Client: The target is a cupin domain-containing protein from Caldilineae, possibly a single domain of it: MKVFPLSERVDRTGEVALGPDESGTLTTYLIYGKLAPGETGRRLRPGEGREEILFVIEGTVRLEGAGRSDITCHSGWAVALPEGSDLWLSNLTSRPAQYVIAGGFTEPARFLQELQREARREQLQRES

The starting antibody Fv is: VH: EVQLVESGGGLVQPGRSLRLSCAASGFFVFSSDMHWVRQAPGKGLEWVSGIDWVRDSKGYADSVKGRFTISRDNAKNSLYLQMNSLRAEDTALYYCAKLINSVEPGSNRLDVWGQGTMVTVSS VL: DIQMTQSPSSVSASVGDRVTITCRATQGIEEDLAWYQQKPGKAPKLLIYAASSLESGVPSRFSGSGSGTDFTLTISSLQPEDFATYYCQQNYSEPWTFGGGTKVEIK

Consultant: Every structure and binding outcome here is a prediction, with no measurement behind it.

Client: The first round is H:G26N, with H: and L: marking the antibody's heavy and light chains, each numbered sequentially. What happens?

Consultant: Predicted affinity holds steady. Neither glycine nor asparagine makes a stable target contact at this CDR-H1 position. Elsewhere, H:E104 loses its salt bridge to target R9 without apparent cost. The starting design remains the reference.

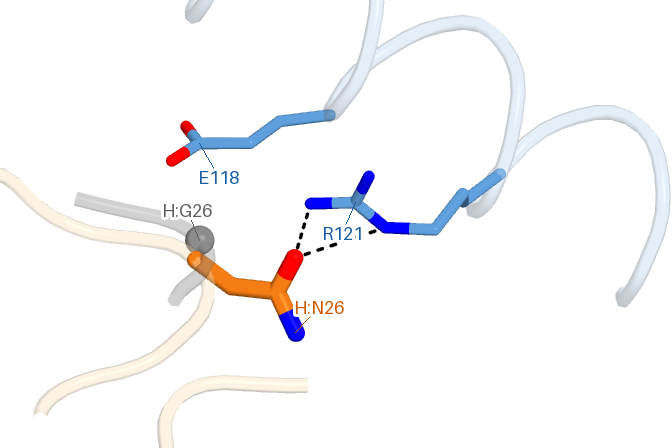
H:G26N near target E118 and R121, with the old side chain gray, the new one orange and target residues blue. Each close-up shows one of several predicted models, with close polar atoms joined by dashes; some don't hold up in repeat predictions, and the text doesn't count them.

Client: What about H:F30V/H:R55K?

Consultant: The pair ranks level with the reference and is not kept. In CDR-H1, valine retains phenylalanine's packing against target F105 and adds G49 and R50. In CDR-H2, lysine keeps arginine's salt bridge to target E15, gives up E52 and reaches R43. Meanwhile H:V54 leaves target A17 and I31. Gains and losses may cancel, but the edits cannot be judged separately.

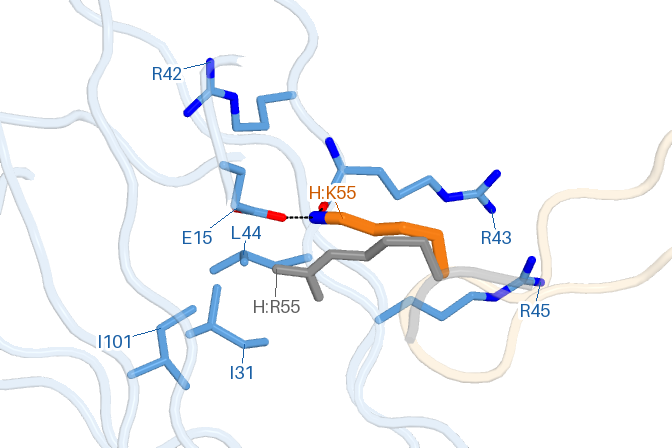
H:R55K with target E15, I31, R42 to R45 and I101.

Client: And L:E30D, in CDR-L1?

Consultant: It makes no real difference to predicted binding. Glutamate forms a salt bridge with target R12, whereas the shorter aspartate only grazes that loop residue. The bridge seems dispensable, and the reference stands.

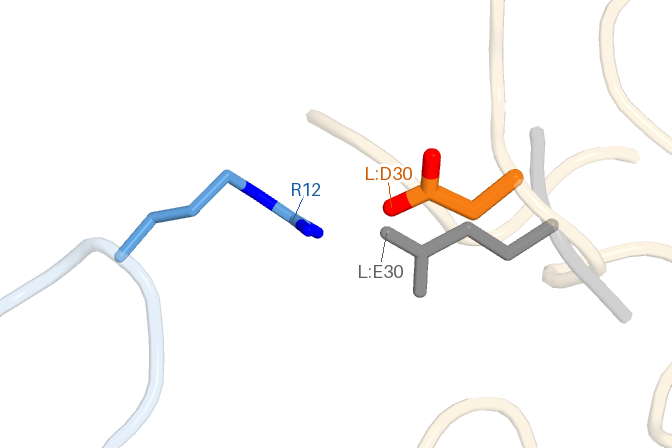
L:E30D beside target R12.

Client: How does H:F30Y fare?

Consultant: It scores alongside the reference, so it is left out. Tyrosine preserves the aromatic packing on target F105 and adds F111, while H:F28 picks up target L115. The extra contact brings no evident benefit.

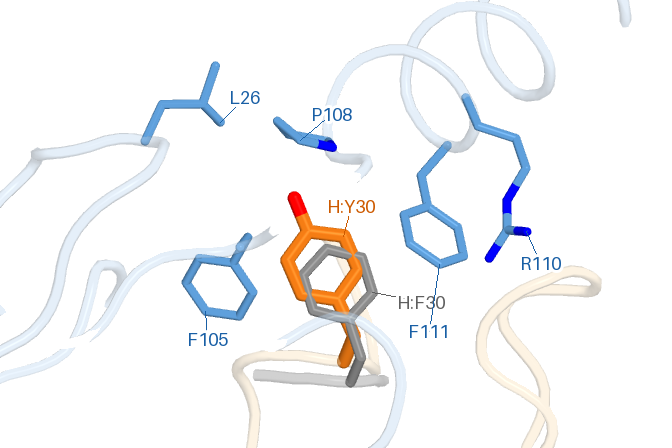
H:F30Y among target L26, F105, P108, R110 and F111.

Client: What does H:S31D do in CDR-H1?

Consultant: Predicted affinity stays about the same. Serine lies against target P20 and F105, and aspartate retains only P20. Farther away, H:E104 swaps target R9 for K2 as its salt-bridge partner. The charge is tolerated, but is not carried forward.

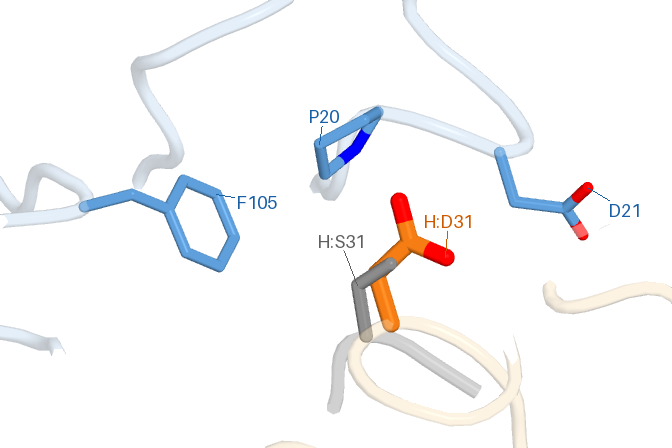
H:S31D with target P20, D21 and F105.

Client: And H:P105Q, in CDR-H3?

Consultant: The ranking hardly moves, and proline stays. It rests against target R9, while glutamine finds no lasting partner, which suggests that this packing contributes little.

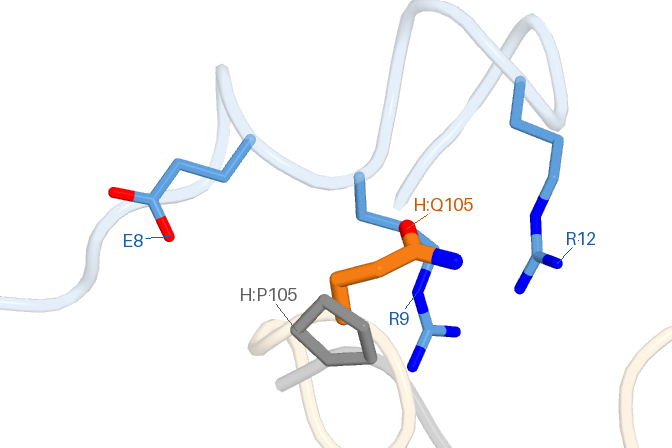
H:P105Q near target E8, R9 and R12.

Client: What comes of H:R55F?

Consultant: Predicted affinity falls. Arginine forms salt bridges with target E15 and E52, both on strands, despite the nearby positive charge of target R50. Phenylalanine packs against E15 and I31 but cannot pair with either acid, which probably explains the drop. H:E104 and H:P105 also lose their contacts with target R9. Arginine stays.

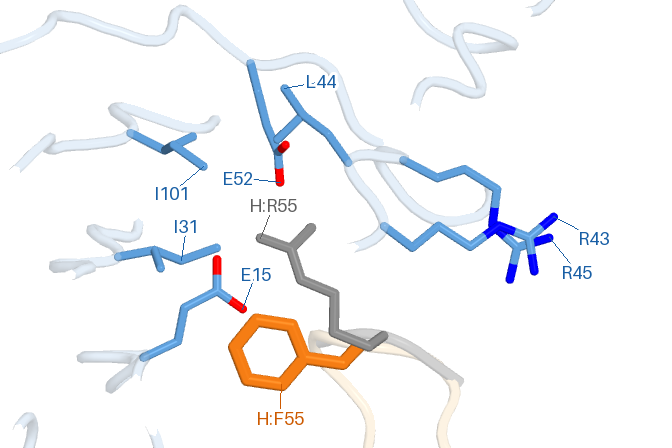
H:R55F with target E15, I31, R43 to R45, E52 and I101.

Client: How about reversing a charge with L:E30R?

Consultant: It ties with the reference, near enough, and is set aside. The salt bridge to target R12 disappears, and arginine finds no steady replacement. L:D32 and L:Y92 also let go of R12, plausibly through charge repulsion. These light-chain contacts therefore appear to carry little weight.

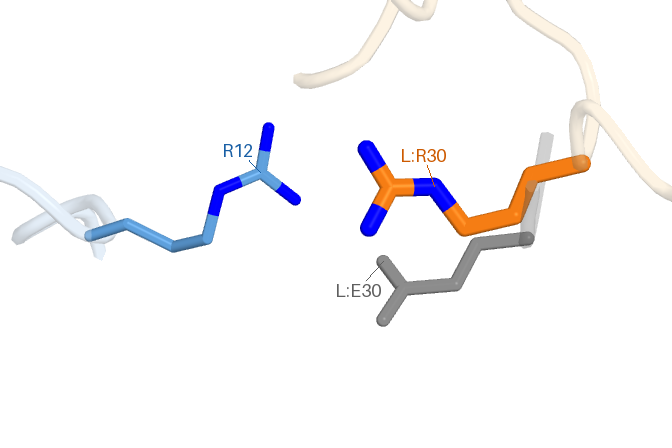
L:E30R beside target R12.

Client: What is the outcome of H:W53F, in CDR-H2?

Consultant: It is expected neither to help nor to hurt. Like tryptophan, phenylalanine packs against target G19, Y29 and F105 and makes a backbone hydrogen bond to R50. It trades packing on R50 for P20, and neighboring contacts rearrange. A smaller aromatic ring seems adequate here, though the reference keeps tryptophan.

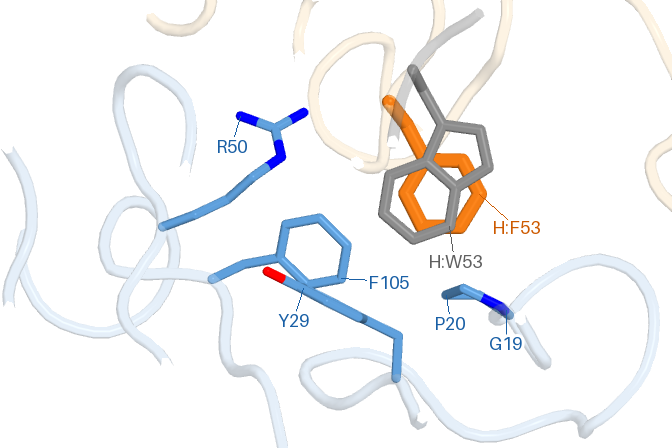
H:W53F among target G19, P20, Y29, R50 and F105.

Client: And H:F28Y/H:D33S, both in CDR-H1?

Consultant: This pair ranks higher and becomes the reference. Neither original residue has a steady target contact; afterward, tyrosine just brushes target L26 and serine still has none. The larger changes lie elsewhere: the H:F30 backbone hydrogen-bonds to target R50, and H:W53 shifts its packing from R50 to A17 and L18. The effect may be indirect, through how the loops sit, and neither edit can take the credit alone.

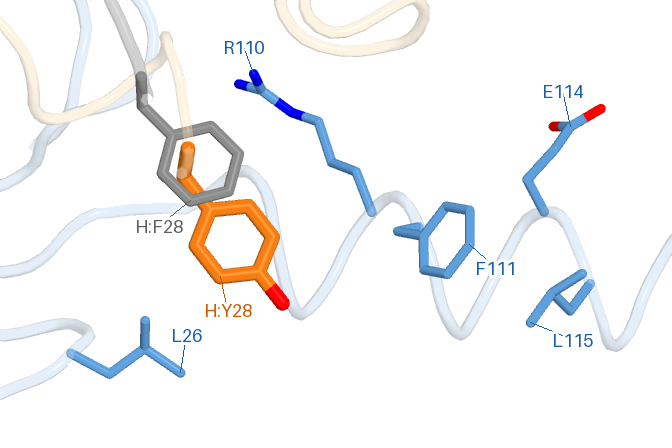
H:F28Y with target L26, R110, F111, E114 and L115.

Client: What does H:Y28I/H:P105W bring?

Consultant: No appreciable change in predicted affinity. Isoleucine packs on target F111 in place of tyrosine's faint touch on L26. Tryptophan keeps proline's packing against target R9 and adds a hydrogen bond to its backbone. Again, extra contacts at these sites go unrewarded, and neither edit is kept.

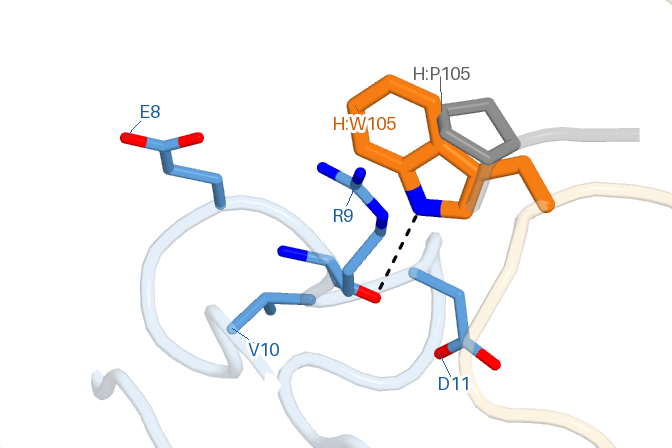
H:P105W beside target E8, R9, V10 and D11.

Client: How does H:W53Y/H:D56W compare?

Consultant: It scores below the reference and is dropped. Tyrosine gains target P20 and a hydrogen bond to the G19 backbone, but loses tryptophan's packing on A17, L18 and Y29. At H:56, also in CDR-H2, aspartate pairs with target R50 while sitting near the like-charged E48; tryptophan instead lies against R45 and G47. A hydroxyl in a largely nonpolar site, bulk at H:56 or the lost salt bridge could each be responsible.

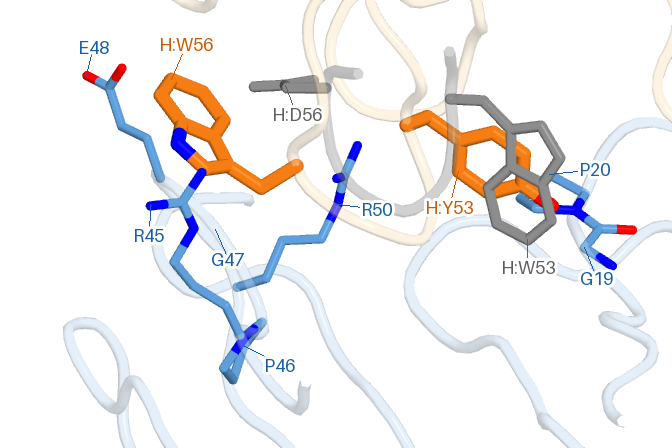
H:W53Y/H:D56W with target G19, P20, R45 to E48 and R50.

Client: What about H:N101S, in CDR-H3?

Consultant: The prediction is essentially unchanged, so asparagine stays. Both residues hydrogen-bond to target D21 through their own backbone, which probably makes the side-chain swap unimportant.

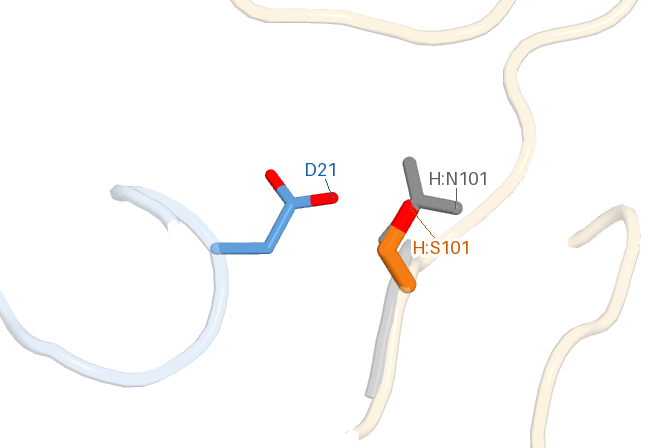
H:N101S beside target D21.

Client: And H:V54L, in CDR-H2?

Consultant: Predicted affinity rises, making this the new reference. Valine packs against target I31 and makes a backbone hydrogen bond to R50. Leucine keeps both and also reaches Y29, while H:W53 gains target P20. The longer nonpolar side chain likely fills the space over this strand more completely.

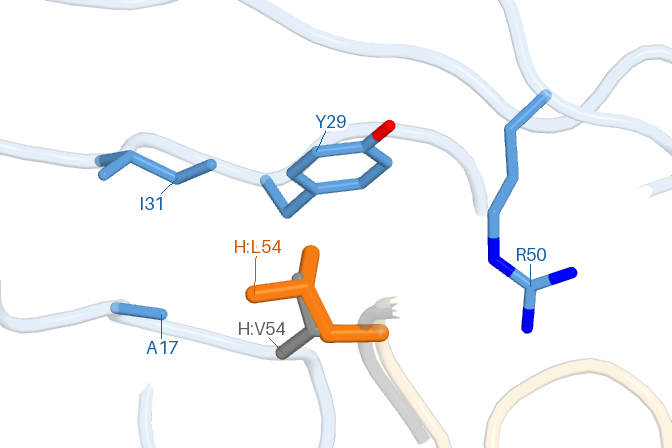
H:V54L with target A17, Y29, I31 and R50.

Client: What happens with H:D56T?

Consultant: It is expected to help, and it joins the reference. Aspartate's salt bridge to target R50 comes with an unfavorable approach to E48. Threonine gives up the bridge, packs against G47, E48 and R50, and hydrogen-bonds to the E48 backbone. A small, neutral, polar residue seems to suit this mixed-charge patch better than an acid does.

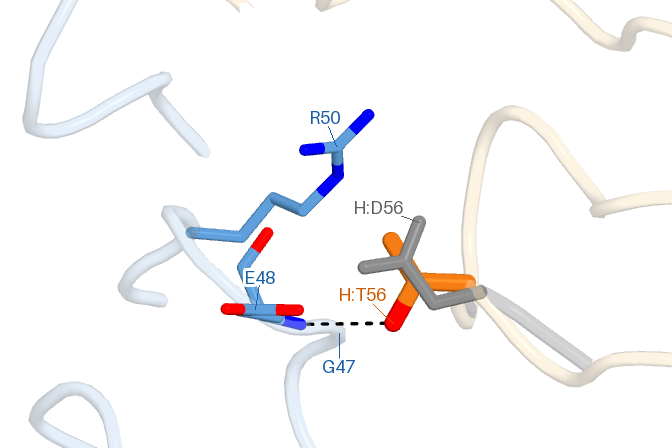
H:D56T against target G47, E48 and R50.

Client: How does H:R55L do?

Consultant: It ranks lower, so arginine remains. In the current reference, arginine forms a salt bridge with target E52, packs on R45 and hydrogen-bonds to the R45 backbone. Leucine manages only a glancing contact with R50. The hydrogen bonds from H:F30 and H:W53 to target R50, and from H:T56 to E48, vanish too. Together with the phenylalanine and lysine variants, this suggests that a long, positive side chain helps seat the loop.

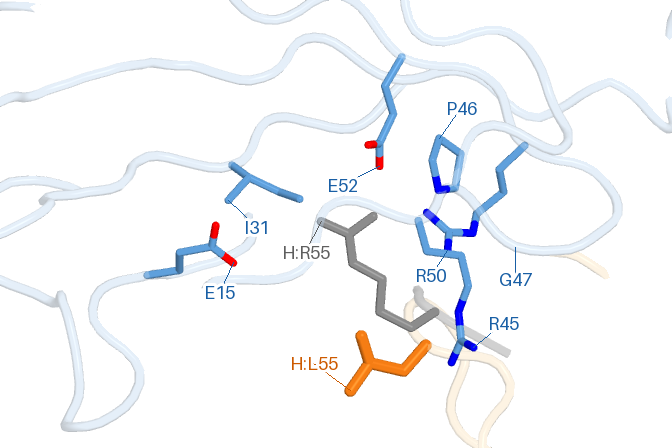
H:R55L with target E15, I31, R45 to G47, R50 and E52.

Client: And H:F30Y on the current reference?

Consultant: Predicted affinity is about level, and the edit is not adopted. Tyrosine retains the F105 packing and the backbone hydrogen bond to R50 on the target, trades P108 for E107, and adds hydrogen bonds to the backbones of G49, T106 and E107. The contacts alone don't explain why these bring no gain.

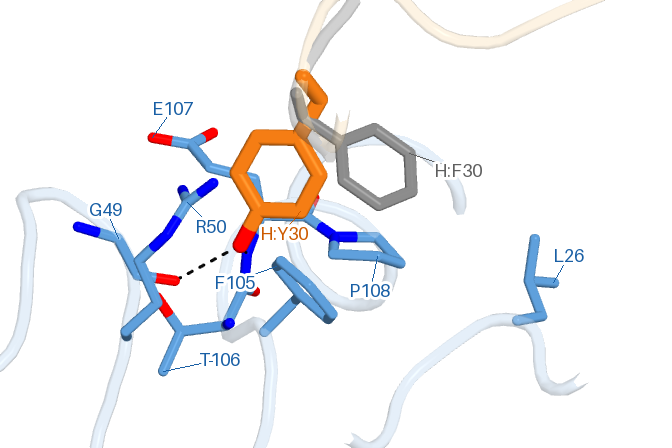
H:F30Y with target L26, G49, R50 and F105 to P108.

Client: Which design is best overall?

Consultant: The one carrying H:F28Y/H:D33S/H:V54L/H:D56T. It ranks far above the start, and its interface is predicted with confidence.

Its sequence is: VH: EVQLVESGGGLVQPGRSLRLSCAASGFYVFSSSMHWVRQAPGKGLEWVSGIDWLRTSKGYADSVKGRFTISRDNAKNSLYLQMNSLRAEDTALYYCAKLINSVEPGSNRLDVWGQGTMVTVSS VL: DIQMTQSPSSVSASVGDRVTITCRATQGIEEDLAWYQQKPGKAPKLLIYAASSLESGVPSRFSGSGSGTDFTLTISSLQPEDFATYYCQQNYSEPWTFGGGTKVEIK

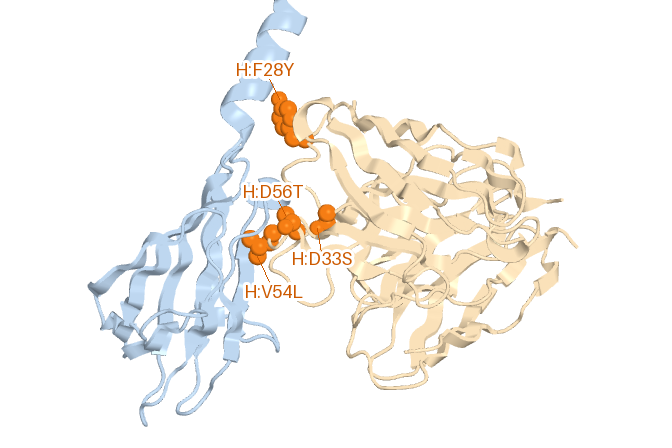
The whole final complex, with the target pale blue, the binder pale orange and side chains that differ from the start as orange spheres.

Client: So what does this target want from a binder?

Consultant: The predictions favor a close-fitting CDR-H2. That means an aromatic at H:53, tryptophan or phenylalanine, against target G19, Y29 and F105, and leucine at H:54 to cover target Y29 and I31. H:55 appears to need a long, positive side chain that reaches target E52 or E15, with arginine the best supported. At H:56, small, neutral threonine is favored beside target G47 and E48.

Around that core, the backbones of H:30, H:53 and H:54 hydrogen-bond to target R50, and H:30 accepts either phenylalanine or tyrosine against target F105. H:F28Y/H:D33S is supported as a pair. CDR-H3 engages the target's helical D21 and E22 through H:K98, H:N101, H:S102 and H:V103, though only H:101 is varied here. Contacts with target R9 and R12 can be lost at little predicted cost.

The predictions argue against a nonpolar residue at H:55, against returning to aspartate at H:56, and against combining H:W53Y with H:D56W. They also give little reason to pursue extra contacts at H:30 or H:105.